Biochemist: The target is a TonB C-terminal domain-containing protein from Bacteroidota.

Target sequence: MSDGEYMDTTSGNNEQCKEVNTYYYSVGGKYPESSSSLLKEAQIFLEKNSKTYSNNGYITFRFRINCDGKMMKKVQVLQTDENYKTNHFDKMFVNELFSFIKILDKWKIAKTKKDEPYSYITFITFKIKNGKVINIIP

Starting minibinder: NLEEWDRKHMLEQLEAYKKMLAEVADQMDKVRERMRKRREKGKKPSKKDEEQLEDLKEQYEELKEMIKNLLKKLRQ

This is the structural model for those sequences.
């Protein structure tokens, strides 16, 4: 089975402590900023580039948060138009969003009842209109 | 193939966003209760609570819209 589309990632930690099929919503692992605050940060980050884009749609990154609270290397991306049909954005635009995600450093470290850390899967979806991020959906 | 993975990904998103919608609703209820208690003490609503509630309402509506879009796509 295909593992979907991957981002071009930088190096990351290869070691996985405990791999379970667990998602952020089960461990209180939503990134701990409000959607409006995170959106503002993303917009400021993206304004550093003068390049303009015009596409509409959604870009979702799917990745695992490791035992140390850091994003793991395997990052999958789903790209769609505004009707959620598979579509592709300019590769540089997707890379800019990925660069923003890489600076997020407040991810929760999930622990079992025995205080043993484990990893979990998370998503971030960017809603794009006229080449600009207009919302972030956890 | 890519279509199978995209569908699996969308099903994962649907489940996650339903969970997040319920969580946002719970948070809205907590903020509303806090504001109600302040009114009972004769105090005006805090600006922090008013801003938090507005943010939560916006987040709630975006999650609803995304869930609707995912359901429509997954039923095709």
């Amino acid at each position: 089975m295909s593992d979907g589309e991957y981002m071009d990632t930088t190096s990351g930690n290869n070691e996985q402590c405990k791999e379970v099929n667990t998602y952020y919503y089960s461990v209180g692992g939503k990134y701990p900023e409000s959607s409006s605050s995170l959106l503002k940060e993303a917009q400021i980050f993206l304004e550093k580039n003068s390049k303009t884009y015009s596409n509409n749609g959604y870009i979702t990154f799917r990745f695992r948060i490791n035992c140390d609270g850091k994003m793991m290397k395997k990052v999958q991306v789903l790209q769609t138009d505004e009707n959620y049909k598979t579509n592709h954005f300019d590769k540089m635009f997707v890379n800019e969003l990925f660069s923003f995600i890489k600076i997020l450093d407040k991810w929760k470290i999930a622990k079992t009842k025995k205080d043993e850390p484990y990893s979990y899967i998370t998503f971030i979806t960017f809603k794009i209109k006229n080449g600009k991020v207009i919302n972030i959906i956890p | 193939n890519l279509e199978e993975w995209d569908r699996k990904h969308m099903l994962e998103q649907l489940e996650a966003y339903k969970k997040m919608l319920a969580e946002v609703a719970d948070q809205m209820d907590k903020v509303r209760e806090r504001m109600r208690k302040r009114r009972e003490k004769g105090k005006k609503p805090s600006k922090k609570d008013e801003e938090q509630l507005e943010d939560l309402k916006e987040q709630y509506e975006e999650l609803k819209e995304m869930i609707k879009n995912l359901l429509k796509k997954l039923r095709q």

Structural biologist: Every structure and outcome here is computed, and none comes from measurement.

Biochemist: Round one makes M10F and A16E in the binder's first helix. M10 lies against the target's L78 and Y84, and A16 against its Y24, Y25 and F123. What happens?

Structural biologist: The pair scores far below the start, which remains the working design. No reliable binding pose emerges. Glutamate may be too large and charged for alanine's aromatic surroundings, though either swap could be responsible.

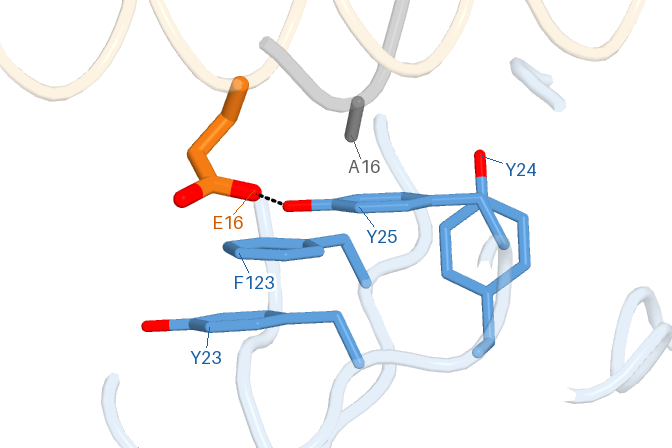
A16E beside the target's Y24, Y25 and F123, with the old side chain gray, the new one orange and target residues blue. The close-ups each come from a single predicted structure, whose polar contacts are dashed; the discussion ignores those that don't recur across predictions.

Biochemist: Next come D6E, A16L and, in the second helix, L63A. D6 touches the target's L78 and hydrogen-bonds to its T86, while L63 grazes its I137.

Structural biologist: That is computed to be strongly unfavorable, and the binder's placement is uncertain. Leucine is uncharged, so if position 16 is the trouble, bulk may be enough to cause it.

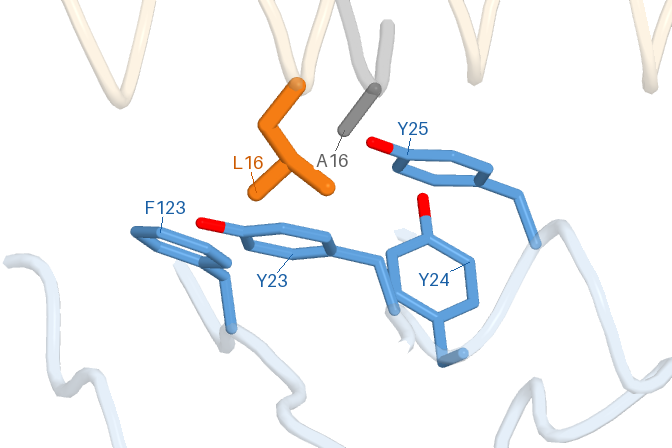
A16L among the target's Y24, Y25 and F123.

Biochemist: What about W5N with Q13Y? W5 covers the target's S2, D3, G4 and Q76, bonding to D3's backbone. Q13 hydrogen-bonds to the target's T60, Y84 and T125.

Structural biologist: It scores far below the working design, with no dependable pose. Asparagine lacks tryptophan's broad surface, and tyrosine may crowd the target's strands.

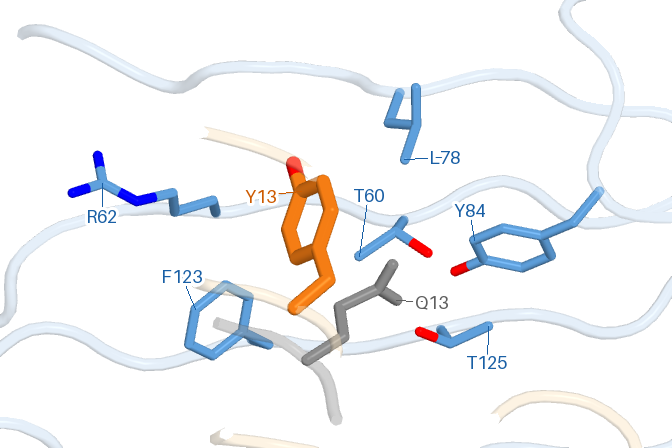
Q13Y near the target's T60, Y84 and T125.

Biochemist: Round four pairs E12V with D55L. E12 forms a salt bridge with the target's R62, hydrogen-bonds to its Y23 and touches its F123. D55, in the second helix, hydrogen-bonds to the target's S36.

Structural biologist: The result is heavily unfavorable, and the complex is unresolved. Neither hydrocarbon side chain can make those polar bonds, a plausible cause.

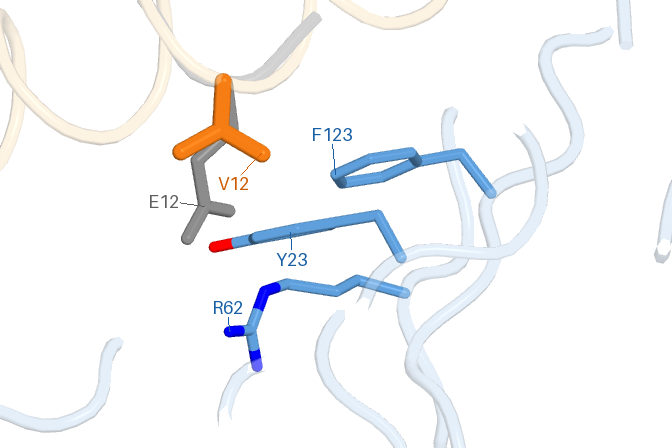
E12V laid onto the earlier design's pose, with the target's Y23, R62 and F123.

Biochemist: And M10Q with D55N, at the contacts with the target's L78, Y84 and S36?

Structural biologist: They score well below the working design, without a trustworthy pose. Glutamine brings a polar group to a greasy patch and asparagine removes a charge; either might matter.

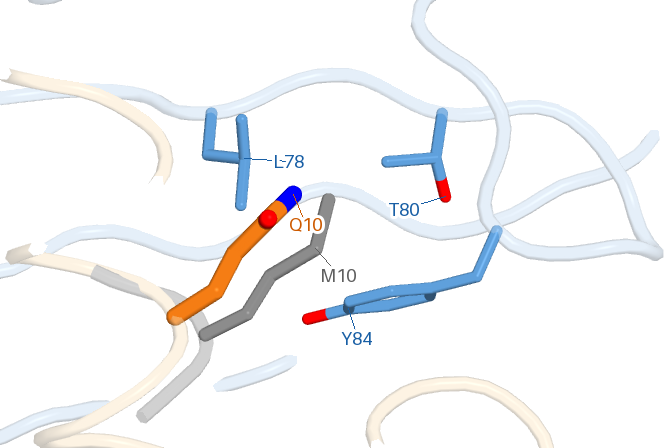
M10Q beside the target's L78 and Y84.

Biochemist: Round six has H9F, D55T and Q59T. H9 rests on the target's T60, L78 and F123, and Q59 hydrogen-bonds to its S35.

Structural biologist: Together they are computed to be very unfavorable. F9 meets the target's R62 and L78, but T55 only brushes S36 and T59 makes no lasting contact. The threonines may hold the second helix poorly, so this says little about F9 alone.

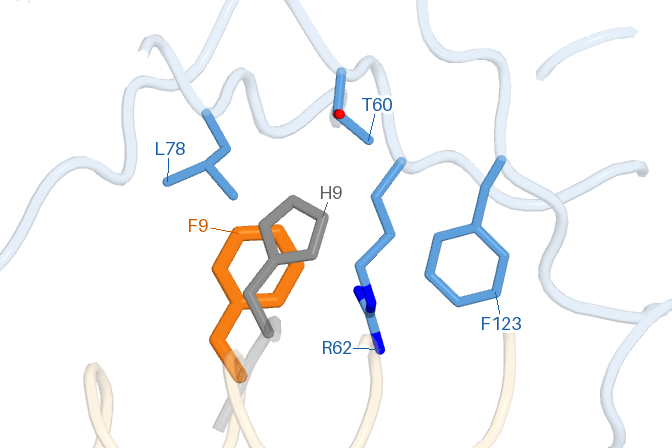
H9F with the target's T60, R62, L78 and F123.

Biochemist: Then E4K and E12D? E4 touches the target's M1, and E12 is the partner of its R62.

Structural biologist: This variant scores far below the working design. K4 loses its contact, while D12 keeps the target's Y23 but loses R62 and F123. Aspartate has the same charge but, being a carbon shorter, probably lacks the reach.

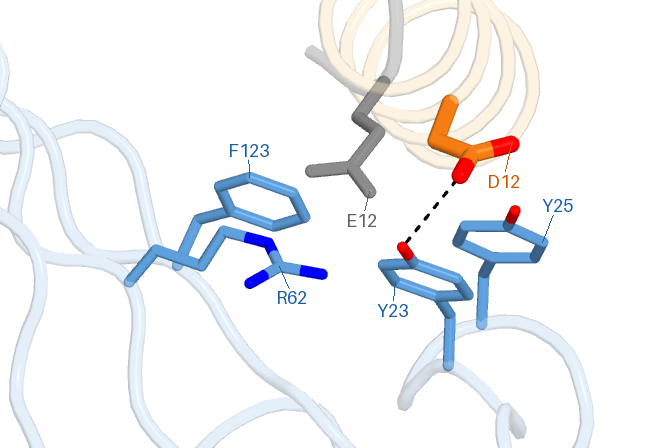
E12D with the target's Y23, R62 and F123.

Biochemist: Round eight combines E4R, W5L and Y17L. E4 and W5 meet the target's N-terminus; Y17 hydrogen-bonds to its T125 and touches its I137.

Structural biologist: The combination is sharply unfavorable and yields no convincing pose. Losing aromatic surface and tyrosine's hydroxyl could explain it.

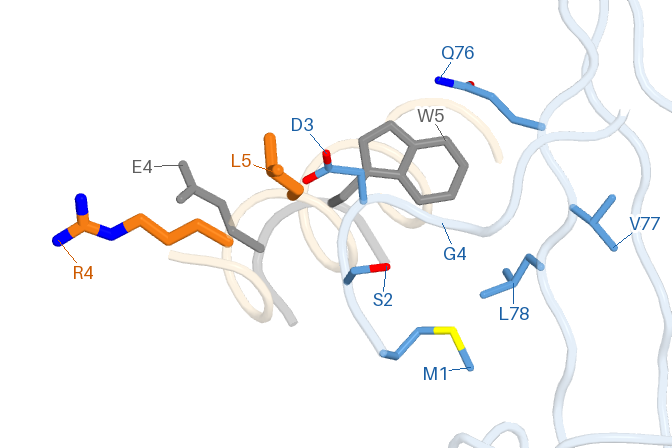
W5L and E4R near the target's M1, S2, D3 and G4.

Biochemist: How about W5Y, D55Q and Q59T, affecting the target's N-terminus, S36 and S35?

Structural biologist: They score far below the working design, with the placement unsettled. A ring at position 5 does not suffice here, though disturbed bonds to the target's serines could equally be the cause.

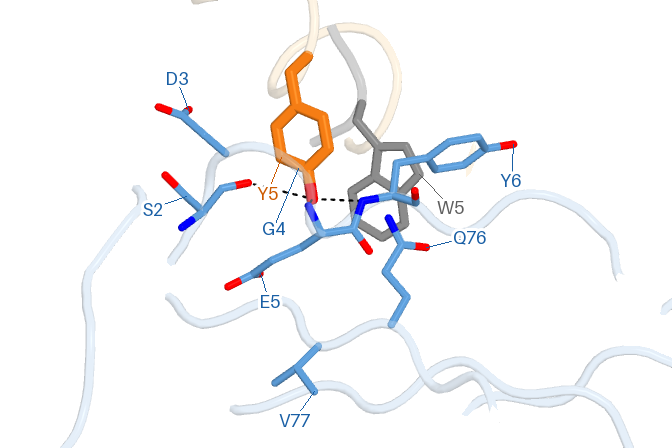
W5Y near the target's S2, D3, G4 and Q76.

Biochemist: Round ten brings Q13N, E62N and E65Y. Q13 bonds to the target's T60, Y84 and T125. In the second helix, E62 and E65 both form salt bridges with the target's K127, and E62 also bonds to its N135.

Structural biologist: It scores below the working design, and the pose shifts. N13 merely skims the target's L78 and F123. N62 bonds to the target's N135 and I136 backbone, and Y65 to its K127. Those neutral bonds may not make up for the lost charge pairing.

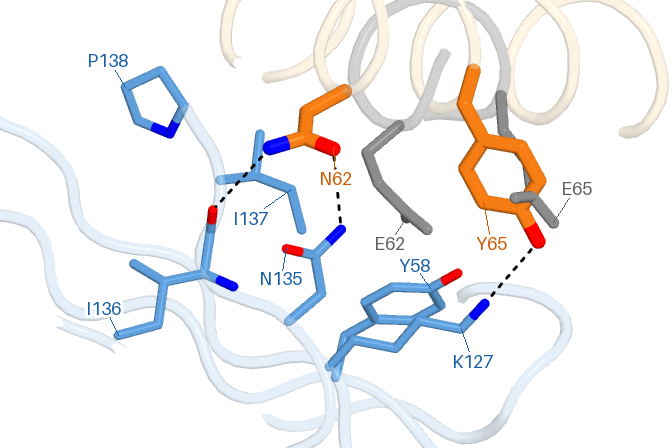
E62N and E65Y with the target's K127, N135 and I136.

Biochemist: Next are E15S and L70R. E15 grazes the target's Y25, and L70, late in the second helix, leans on its Y84.

Structural biologist: The computed effect is strongly unfavorable, leaving no credible pose. I suspect arginine's charge sits badly in leucine's place, though serine also favors helices less than glutamate does.

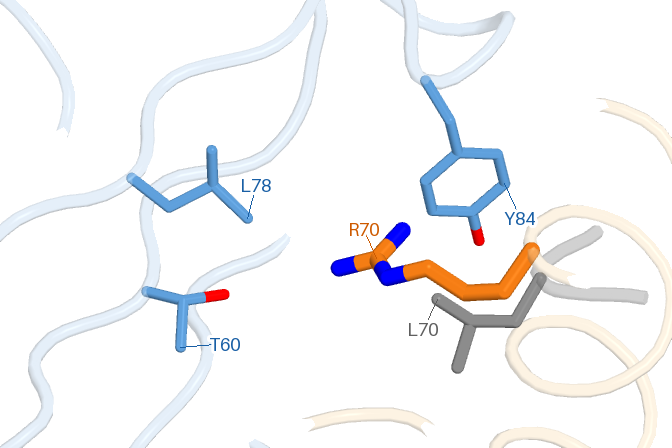
L70R near the target's L78 and Y84.

Biochemist: Round twelve puts D6E, by the target's L78 and T86, together with Q13Y, by its T60, Y84 and T125.

Structural biologist: This scores far below the working design, with no reliable arrangement. Both swaps appeared in earlier losses, so a crowding tyrosine and an overlong acid both remain suspects.

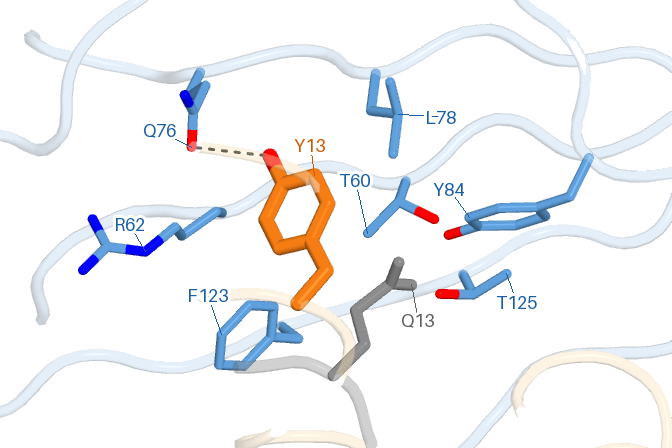
Q13Y among the target's T60, Y84, F123 and T125.

Biochemist: What of A16S, L63F and M66V? A16 adjoins the target's Y24, Y25 and F123, L63 grazes its I137, and M66 spans its Y58, Y84 and I137.

Structural biologist: They are computed to be highly unfavorable, and the pose is indeterminate. Short, branched valine probably cannot match methionine's span, but the other swaps may contribute.

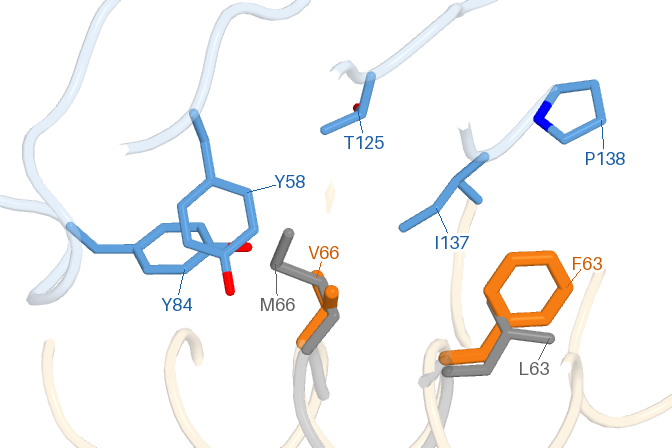
M66V and L63F near the target's Y58, Y84 and I137.

Biochemist: Round fourteen joins M10F, at the target's L78 and Y84, with E62N, at its K127 and N135.

Structural biologist: The pair scores below the working design, which is still the start. F10 keeps methionine's partners and adds the target's T80. N62 holds the target's N135 and touches I137, but loses the salt bridge, a likely cost. Since F10 can be accommodated, A16E looks more suspect in round one.

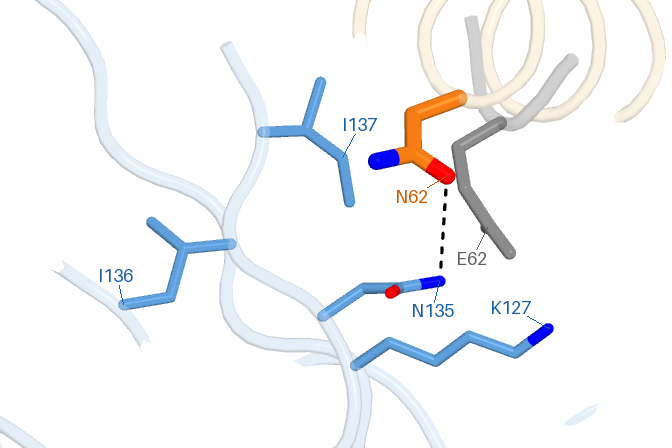
E62N with the target's K127, N135 and I137.

Biochemist: Then E4Y, E12M and K19V? The old residues meet the target's M1, R62 and Y25, respectively.

Structural biologist: That is markedly unfavorable, with no firm pose. Methionine has glutamate's reach without its charge, which may matter beside the target's R62, although the swaps cannot be separated.

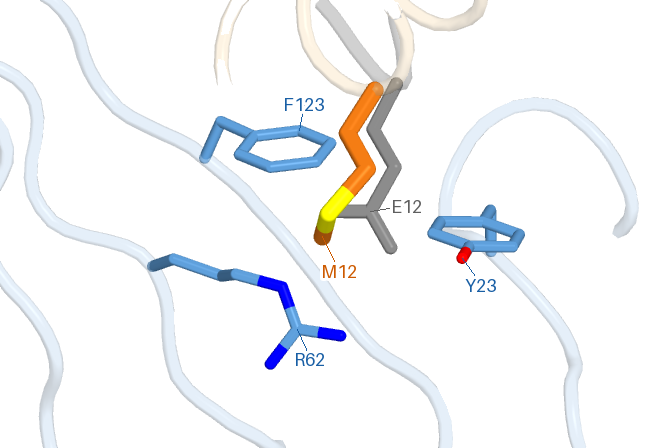
E12M laid onto the earlier design's pose, with the target's Y23, R62 and F123.

Biochemist: Round sixteen makes H9F, A25G and K73R. H9 lies on the target's T60, L78 and F123, A25 has no regular contact, and K73 skims the target's Y84 and K85.

Structural biologist: It scores above the start and becomes the working design. F9 keeps histidine's partners and adds the target's R62 and Q76. R73 settles against the target's Y84 and K85, while G25 stays clear. A more hydrophobic ring and a broader basic group plausibly fit better, but no swap earns sole credit. F9's different showing in round six may reflect the threonines there.

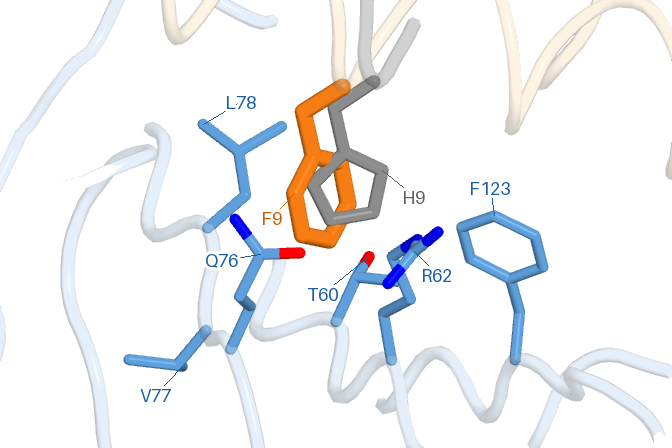
H9F with the target's T60, R62, Q76, L78 and F123.

Biochemist: On that design, what do F9Y, M10L and E12R do? F9 has the contacts you just described, M10 touches the target's L78 and Y84, and E12 pairs with its R62.

Structural biologist: They score far below it and are dropped. Y9 loses the target's T60 and Q76, and L10 loses its L78. R12 bonds to the target's Y25, but the salt bridge is gone. Reversing the charge near R62 probably adds to the cost of poorer packing.

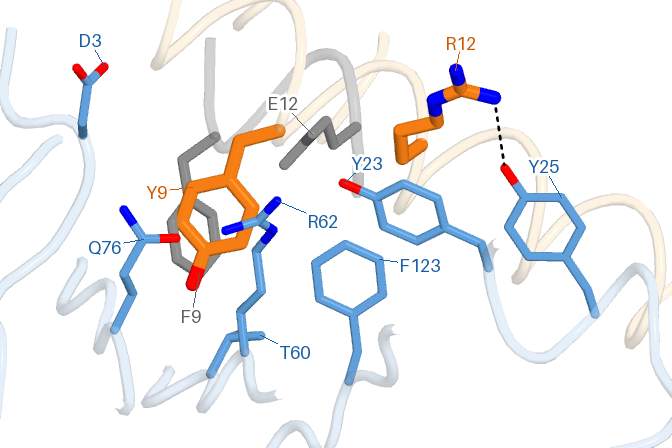
F9Y and E12R with the target's Y25, T60, R62 and F123.

Biochemist: Round eighteen makes Q13A and E58N. Q13 still bonds to the target's T60, Y84 and T125, and touches its F123. The binder's E58, in the second helix, has no persistent contact.

Structural biologist: The pair is computed to be favorable and becomes the working design. A13 touches just the target's F123, and N58 hydrogen-bonds to its N135. Elsewhere, the binder's Q59 gains a bond to the target's K30, and E62 to its Y58. Q13's bonds are evidently dispensable here. Small, helix-friendly alanine may let the binder seat better than tyrosine or asparagine would, or N58 may supply the gain.

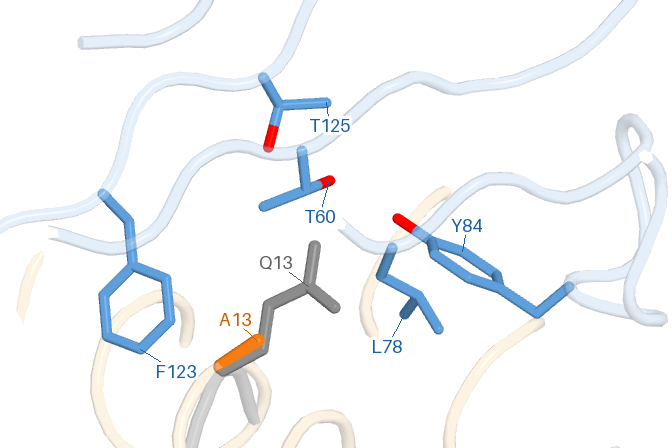
Q13A with the target's T60, Y84, F123 and T125.

Biochemist: Which design is best overall?

Structural biologist: That one, carrying H9F, Q13A, A25G, E58N and K73R. It scores far above the start, with a confidently predicted interface.

Final sequence: NLEEWDRKFMLEALEAYKKMLAEVGDQMDKVRERMRKRREKGKKPSKKDEEQLEDLKNQYEELKEMIKNLLKRLRQ

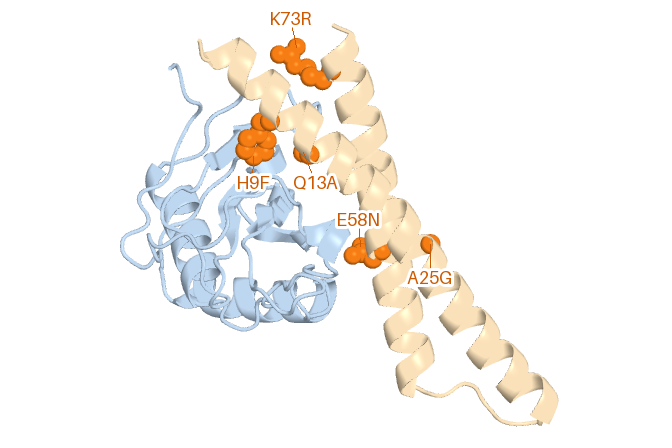
The final complex, with the target pale blue, the binder pale orange and side chains that differ from the start as orange spheres.

Biochemist: So what does this target want from a binder?

Structural biologist: In the first helix, the predictions favor tryptophan at 5 against the target's N-terminus, phenylalanine at 9 over its L78 and F123, and alanines at 13 and 16. E12 supplies charge and reach for the target's R62, while D6 and Y17 bond to its T86 and T125.

Around the target's Y84, they favor hydrophobic M10, M66 and L70, with arginine at 73. The second helix also needs polar partners: D55 and Q59 by the target's S35 and S36, N58 for its N135, and an acid at 62 for its K127.

They disfavor bulk at 13 or 16, a smaller residue at 5, a shortened, neutral or reversed charge at 12, and replacing D55 or E62. Every round combines swaps, so each of these preferences is an inference.